# Substitutions in a minibinder against a Pyrobaculum RNA-binding domain-containing protein

The target is an RNA-binding domain-containing protein from Pyrobaculum.

Target sequence: MRVEAVVEVRLTEDKNKVLKALENVFTPTSIEERRGDTGVVLVATCDGSECLEKMRGAIWRQGIQDAARGVISRGIVGEDTVVFSINKQAAYVGVVSFVTEPGESPLGPITFTVRTRDVRQFLDWLAPRTYRGKVYYQAPPPD

Starting binder sequence: GEEEDEEELAKILAEVAKKGGTMSPKKLVKVLKKKFSKKEARKYLKLFAEIFDISDEEEILKLLN

Here is the predicted structure of the unmutated complex.
Amino acid sequence: MRVEAVVEVRLTEDKNKVLKALENVFTPTSIEERRGDTGVVLVATCDGSECLEKMRGAIWRQGIQDAARGVISRGIVGEDTVVFSINKQAAYVGVVSFVTEPGESPLGPITFTVRTRDVRQFLDWLAPRTYRGKVYYQAPPPD
Amino acid sequence: GEEEDEEELAKILAEVAKKGGTMSPKKLVKVLKKKFSKKEARKYLKLFAEIFDISDEEEILKLLN
């Protein structure tokens, strides 16, 4: 499993606050800075499910597994790739809030691209279905 | 202190996120009015504006009226 997180740091933003937002939901092993038209773009990468343990923790603590599964499932591309976005400012305080419409996050979202051999296992691990608010199956971490 | 206020704001924002859709000042105000006094709601809305880099804080505060 490989995860890429892309987030813009606008000229009006504090890069350290954007890094905190990213690191509250993701554990990167590498962060590359690229110049963009409106500021710096951070491209963070990590291999393995450990990258997203913080995000999984937030989703479960917030009780939004079913909603998260719905949004993330709509981001499936081909057989091995999932793309989804979250609100950068909510992430700054450790809250996962999905971004589903263009312009919904004026300062830009954090966009995740997950490449995995088993997208269903990834979904079952990150955002399992619930019944009466409880998780009844805990999938093993995807590879 | 500031850390306690951020933790409480995080709980409030988690509730807003649970309802789905856009994380917006209007949705935040709806939750704040149900749970807090005007004084406390103003405090959290100001903290929200700071964290979300909202330039027109006074416009957002009018939503409490």

All structures and effects on binding are computed predictions, not measurements.

## The binder loops around positions 23 and 52

The first mutant combines M23->F, I51->K and F52->Q. Binder M23 grazes target N87, A90 and S97, while I51 rests on target Y92 and F52 on target Q89 and A90. The predicted verdict is reduced binding, so the starting design remains the running best. The mutant cannot be placed reliably, possibly because polar side chains replace two hydrophobic contacts.

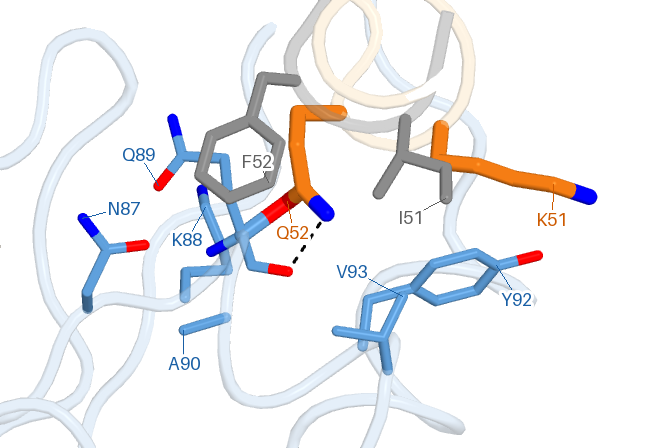
F52->Q and I51->K near target Q89, A90 and Y92, with old side chains gray, new ones orange and target residues blue. In every panel, a dashed line is a polar contact in that particular model; the discussion ignores those that don't recur across predictions.

The next mutant pairs M23->F with E57->N, at a loop position with no steady target contact. The pair seems, in the model, to enhance affinity greatly and becomes the running best. F23 lies against target S97, and N57 brushes target L107. The pose shifts: binder G21 gains a backbone hydrogen bond with target F98, while T22 moves from target E104 to F98. The ring may seat this loop better, but neither substitution is isolated.

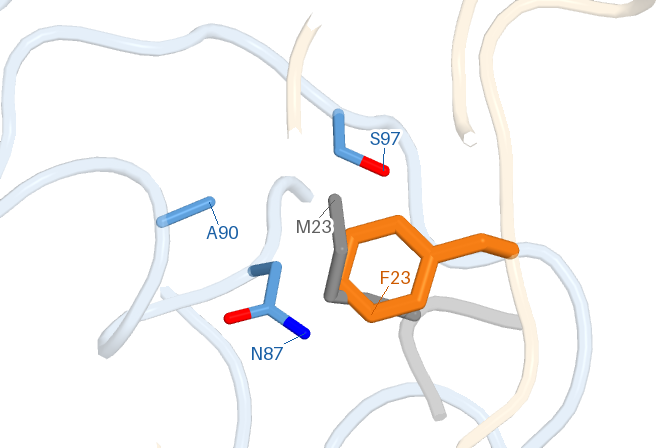
M23->F beside target N87, A90 and S97.

A49->N and N57->Y alter residues that lightly touch the target, A49 at Q89 and L107, and N57 at L107. What happens to predicted binding is that it falls sharply. No dependable pose emerges, and such faint original contacts do not explain the loss.

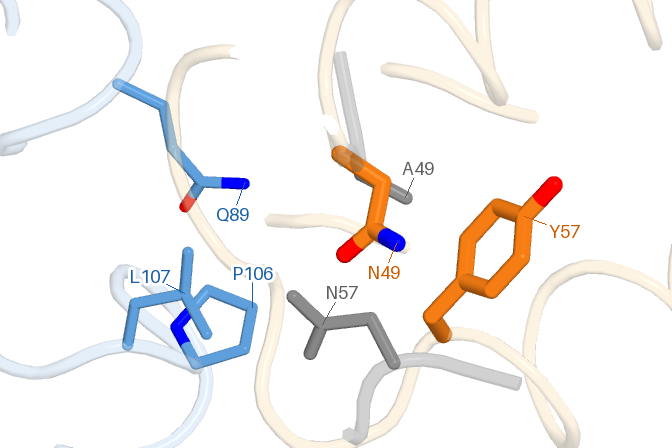
N57->Y and A49->N, laid onto the earlier pose, near target Q89, P106 and L107.

V31->E and K35->R change helix 2 residues with no steady target contact, and the accompanying I54->N changes a loop residue resting on target T12. The computed verdict is improved binding, and all three enter the running best. E31 and R35 make no steady contact either, but N54 reaches target T12 and E13. Binder E6 now meets target V93, and T22 hydrogen-bonds to target E104. An amide plausibly suits the polar T12 patch, although the credit cannot be divided.

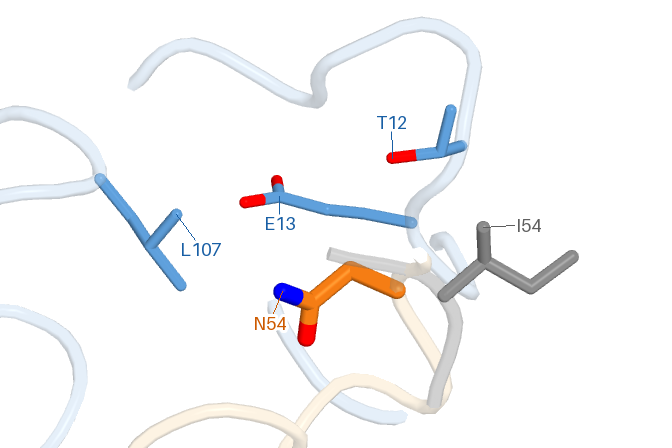
I54->N near target T12, E13 and L107.

## Helix 1 and the neighboring loops

The next mutant carries A17->K, F48->H and F52->Y. A17 skims target I64, V96 and S97, and F48 contacts target Q89, including through a backbone hydrogen bond. F52 occupies a pocket formed by target E13, K17, V18, A21, K88, Q89, Y92 and L107, and bonds backbone to backbone with target D14. The set is predicted to diminish affinity greatly. The pose becomes uncertain. The pocket may not accommodate a hydroxyl, though either other substitution could be responsible.

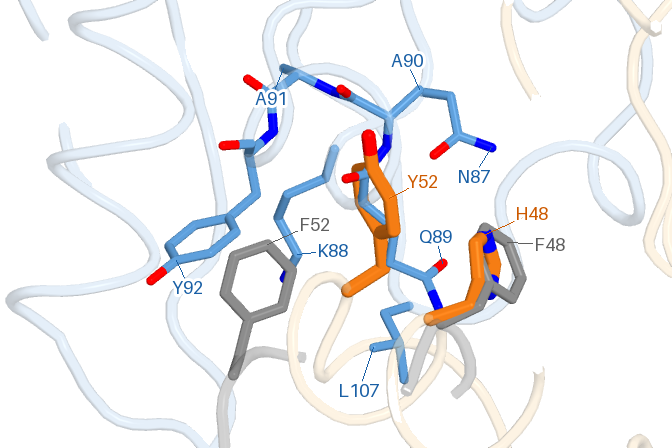
F52->Y and F48->H, laid onto the earlier pose, near target K88, Q89, Y92 and L107.

A14->L and K18->A affect helix 1, where A14 sits against target V95 and K18 grazes target Q62 and I64. Modelled binding drops steeply. L14 still meets V95 and A18 makes only faint contacts. Two backbone hydrogen bonds appear elsewhere, but binder E6 loses target V93 and T22 loses target E104. The bulkier leucine may displace the helix.

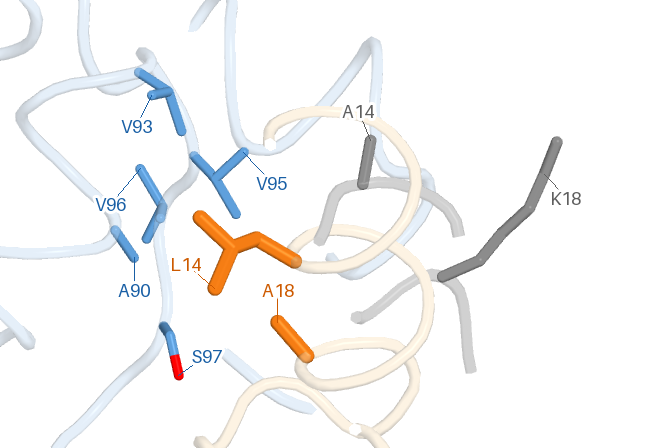
A14->L and K18->A near target V93, V95, V96 and S97, with the old binder laid onto the new pose.

A14->P and K18->N revisit those positions alongside G21->S, at the glycine whose backbone bonds to target F98. The predicted verdict is greatly reduced binding. The model finds no reliable placement. Proline probably disrupts helix 1, and serine may resist a loop conformation open to glycine.

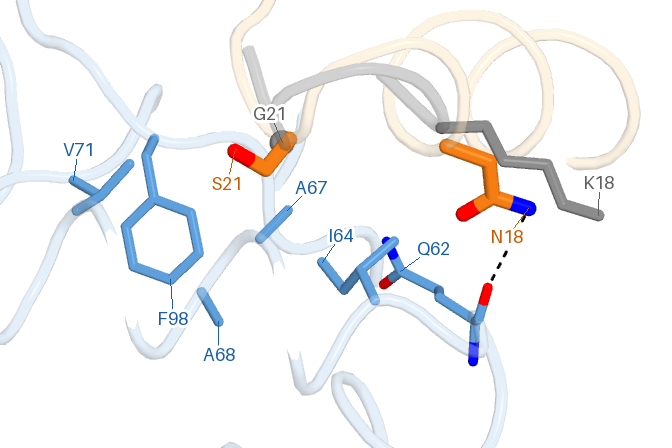
G21->S and K18->N near target Q62, I64, A67, V71 and F98.

F23->W and I51->V change the residues lying against target S97 and against target Q89 and Y92, respectively. The pair seems to diminish modelled affinity severely. No trustworthy pose results. Tryptophan may be too large for its site, or valine too short for its own.

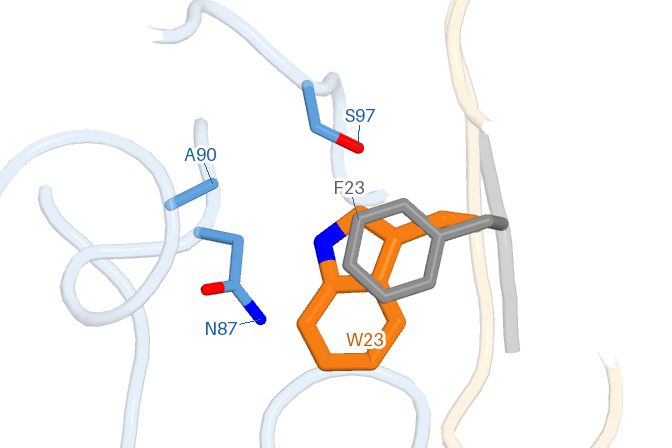
F23->W beside target N87, A90 and S97.

L13->M alters a contact with target A90 and V95, and its partner I60->V a helix 4 contact with target P106. Predicted binding goes down a long way. M13 keeps A90 but trades V95 for V93, V60 has no steady contact, and binder T22 loses both its contact with target F98 and its hydrogen bond to target E104. Even conservative hydrophobic substitutions appear able to upset the fit.

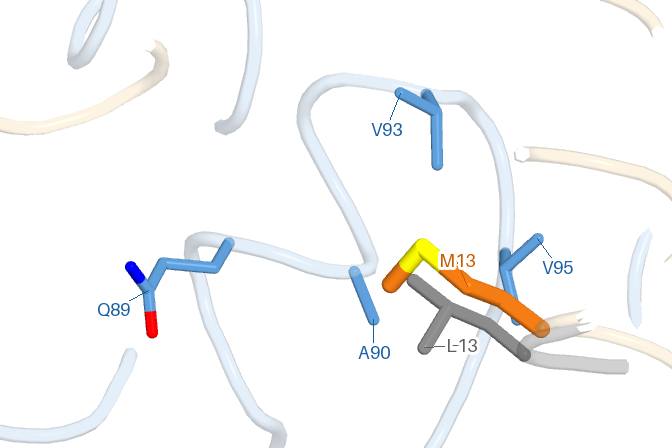
L13->M near target A90, V93 and V95.

## Polar contacts and the interface rim

F23->T replaces the ring on target S97, together with D53->E, at a residue that forms a salt bridge with target K17 close to the like-charged target D14. The computed verdict is reduced binding. E53 preserves both interactions, and T23 hydrogen-bonds to S97, but binder T22 loses its hydrogen bond to target E104. The new polar contacts may not make up for the missing ring.

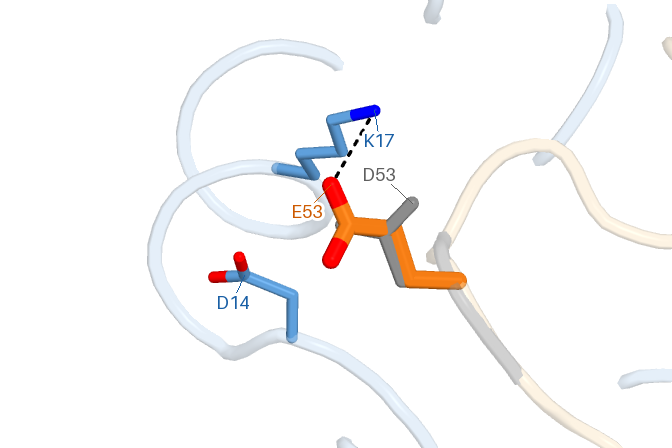
D53->E beside target D14 and K17.

A10->D and S24->D change a residue resting on target V93 and one brushing target E104. They are predicted to weaken affinity greatly. The binder has no reliable placement. Both sites look unsuited to a carboxylate, since one is hydrophobic and the other already negative.

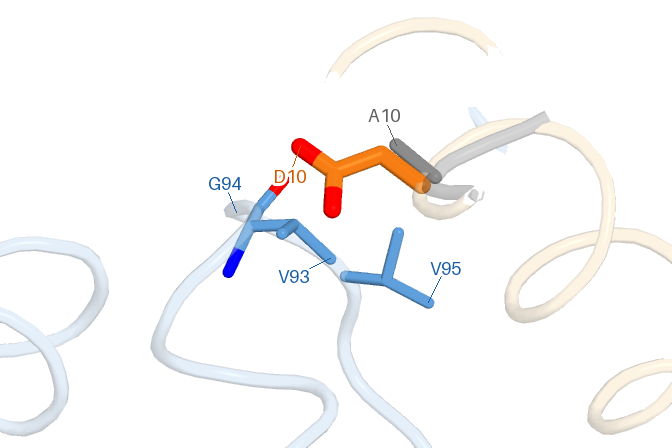
A10->D, laid onto the earlier pose, near target V93, G94 and V95.

The next mutant combines F23->M, N54->S and D56->E. F23 contacts target S97, N54 contacts target T12 and E13, and D56 forms a salt bridge with target R10 and a hydrogen bond to T12. Expected binding goes down. E56 keeps both bonds, S54 hydrogen-bonds to T12 but leaves E13, and M23 has only a backbone hydrogen bond with S97. Binder T22 again loses its bond to target E104. Lost side-chain contact at positions 23 and 54 may contribute.

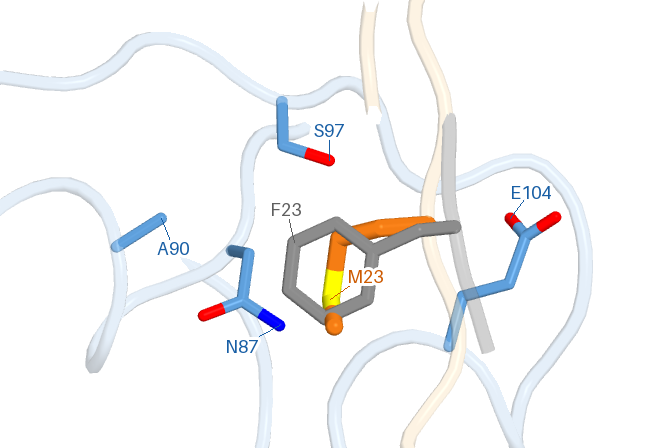
F23->M near target N87, A90, S97 and E104.

## The pocket around position 52 and the loop at positions 20 to 23

F23->K and F52->M replace the rings on target S97 and in the pocket. The predicted verdict is much weaker binding. K23 only skims the target, and M52 keeps the backbone bond to target D14 but misses target E13, A21 and L107. Binder T22 loses target F98 and its bond to E104, and binder P25 leaves target P106. Both ends of the interface probably fit less snugly.

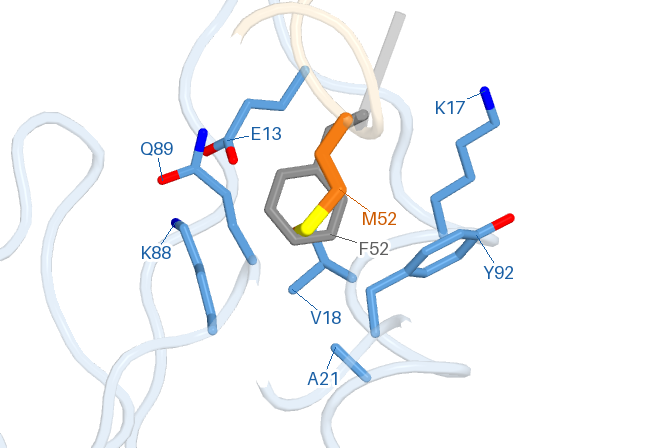
F52->M among target E13, K17, V18, A21, K88, Q89 and Y92.

The pocket substitution F52->M is next paired with G20->N, at a residue grazing target A67 and V71. This pair seems to diminish computed affinity. N20 touches as lightly as glycine, M52 again misses the same pocket residues, and binder D53 loses its salt bridge with target K17 while gaining contacts with target T12 and L107. Methionine likely fills the pocket less well than phenylalanine. The decline is smaller than in the preceding mutant, which suggests that F23->K adds a cost there.

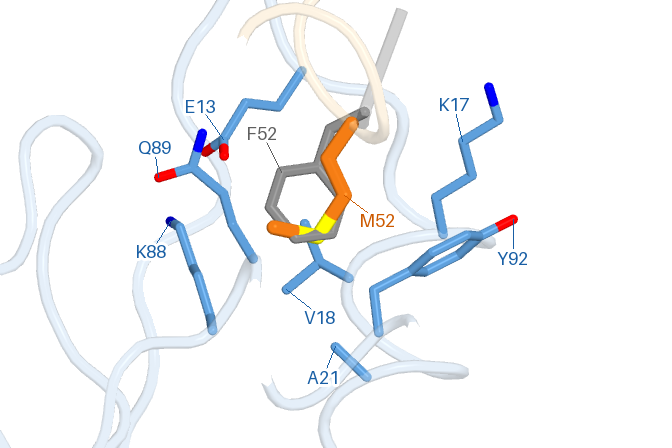
F52->M in the pocket lined by target K17, V18, A21, K88, Q89 and Y92.

T22->V and N54->E come together. T22 lies against target F98 and hydrogen-bonds to target E104, and N54 contacts target T12 and E13. Predicted binding falls sharply. V22, which lacks the hydroxyl, moves to target V99 and T100, and the backbone bond to F98 passes from binder G21 to F23. E54 has no steady contact, perhaps repelled by target E13 and D14.

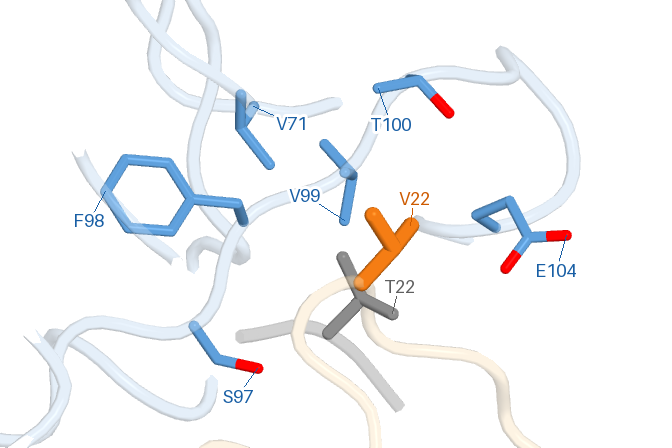
T22->V near target F98, V99, T100 and E104.

L13->Y, F52->M and D53->A alter the contact with target A90 and V95, the pocket residue and the salt bridge to target K17. The modelled verdict is greatly reduced binding. No dependable pose remains. Since M52 is placed successfully in other mutants, tyrosine's bulk or the missing charge probably adds to the damage.

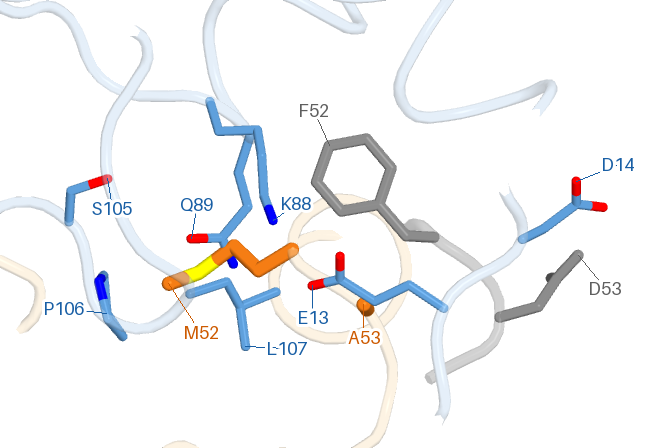
F52->M and D53->A, laid onto the earlier pose, near target E13, D14, K88, Q89 and L107.

## What the predictions favor

The overall best design carries M23->F, V31->E, K35->R, I54->N and E57->N. It has a confidently modelled interface and is predicted to bind far better than the start.

Final binder sequence: GEEEDEEELAKILAEVAKKGGTFSPKKLVKELKKRFSKKEARKYLKLFAEIFDNSDNEEILKLLN

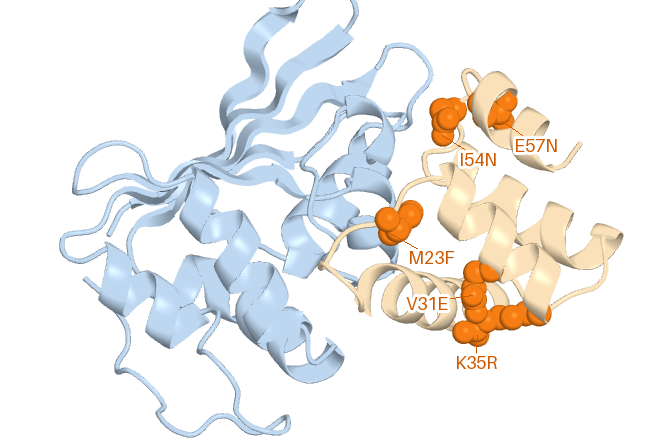
The final complex, with the target pale blue, the binder pale orange and side chains that differ from the start as orange spheres.

Every mutant carries several substitutions, so preferences at single positions are inferences. The predictions favor phenylalanine at binder position 52, filling the pocket around target K17, V18, Q89 and Y92, with F48 and I51 alongside. The rest of that loop suits polar residues: acids at 53 and 56 for target K17 and R10, and neutral asparagine at 54 beside target T12 and E13.

In the other loop, they favor G21 bonding to the backbone of target F98, the T22 hydroxyl for target E104, and phenylalanine at 23 against target S97. Helix 1 suits small alanines at 10 and 14 and leucine at 13, facing target A90, V93 and V95, while binder P25 and I60 cover target P106.

The changes to avoid, on these predictions, are replacing either ring at 23 or 52, adding bulk, proline or charge to the hydrophobic face of helix 1, shortening I51 or I60, and placing acids at 24 or 54 near the target's own carboxylates.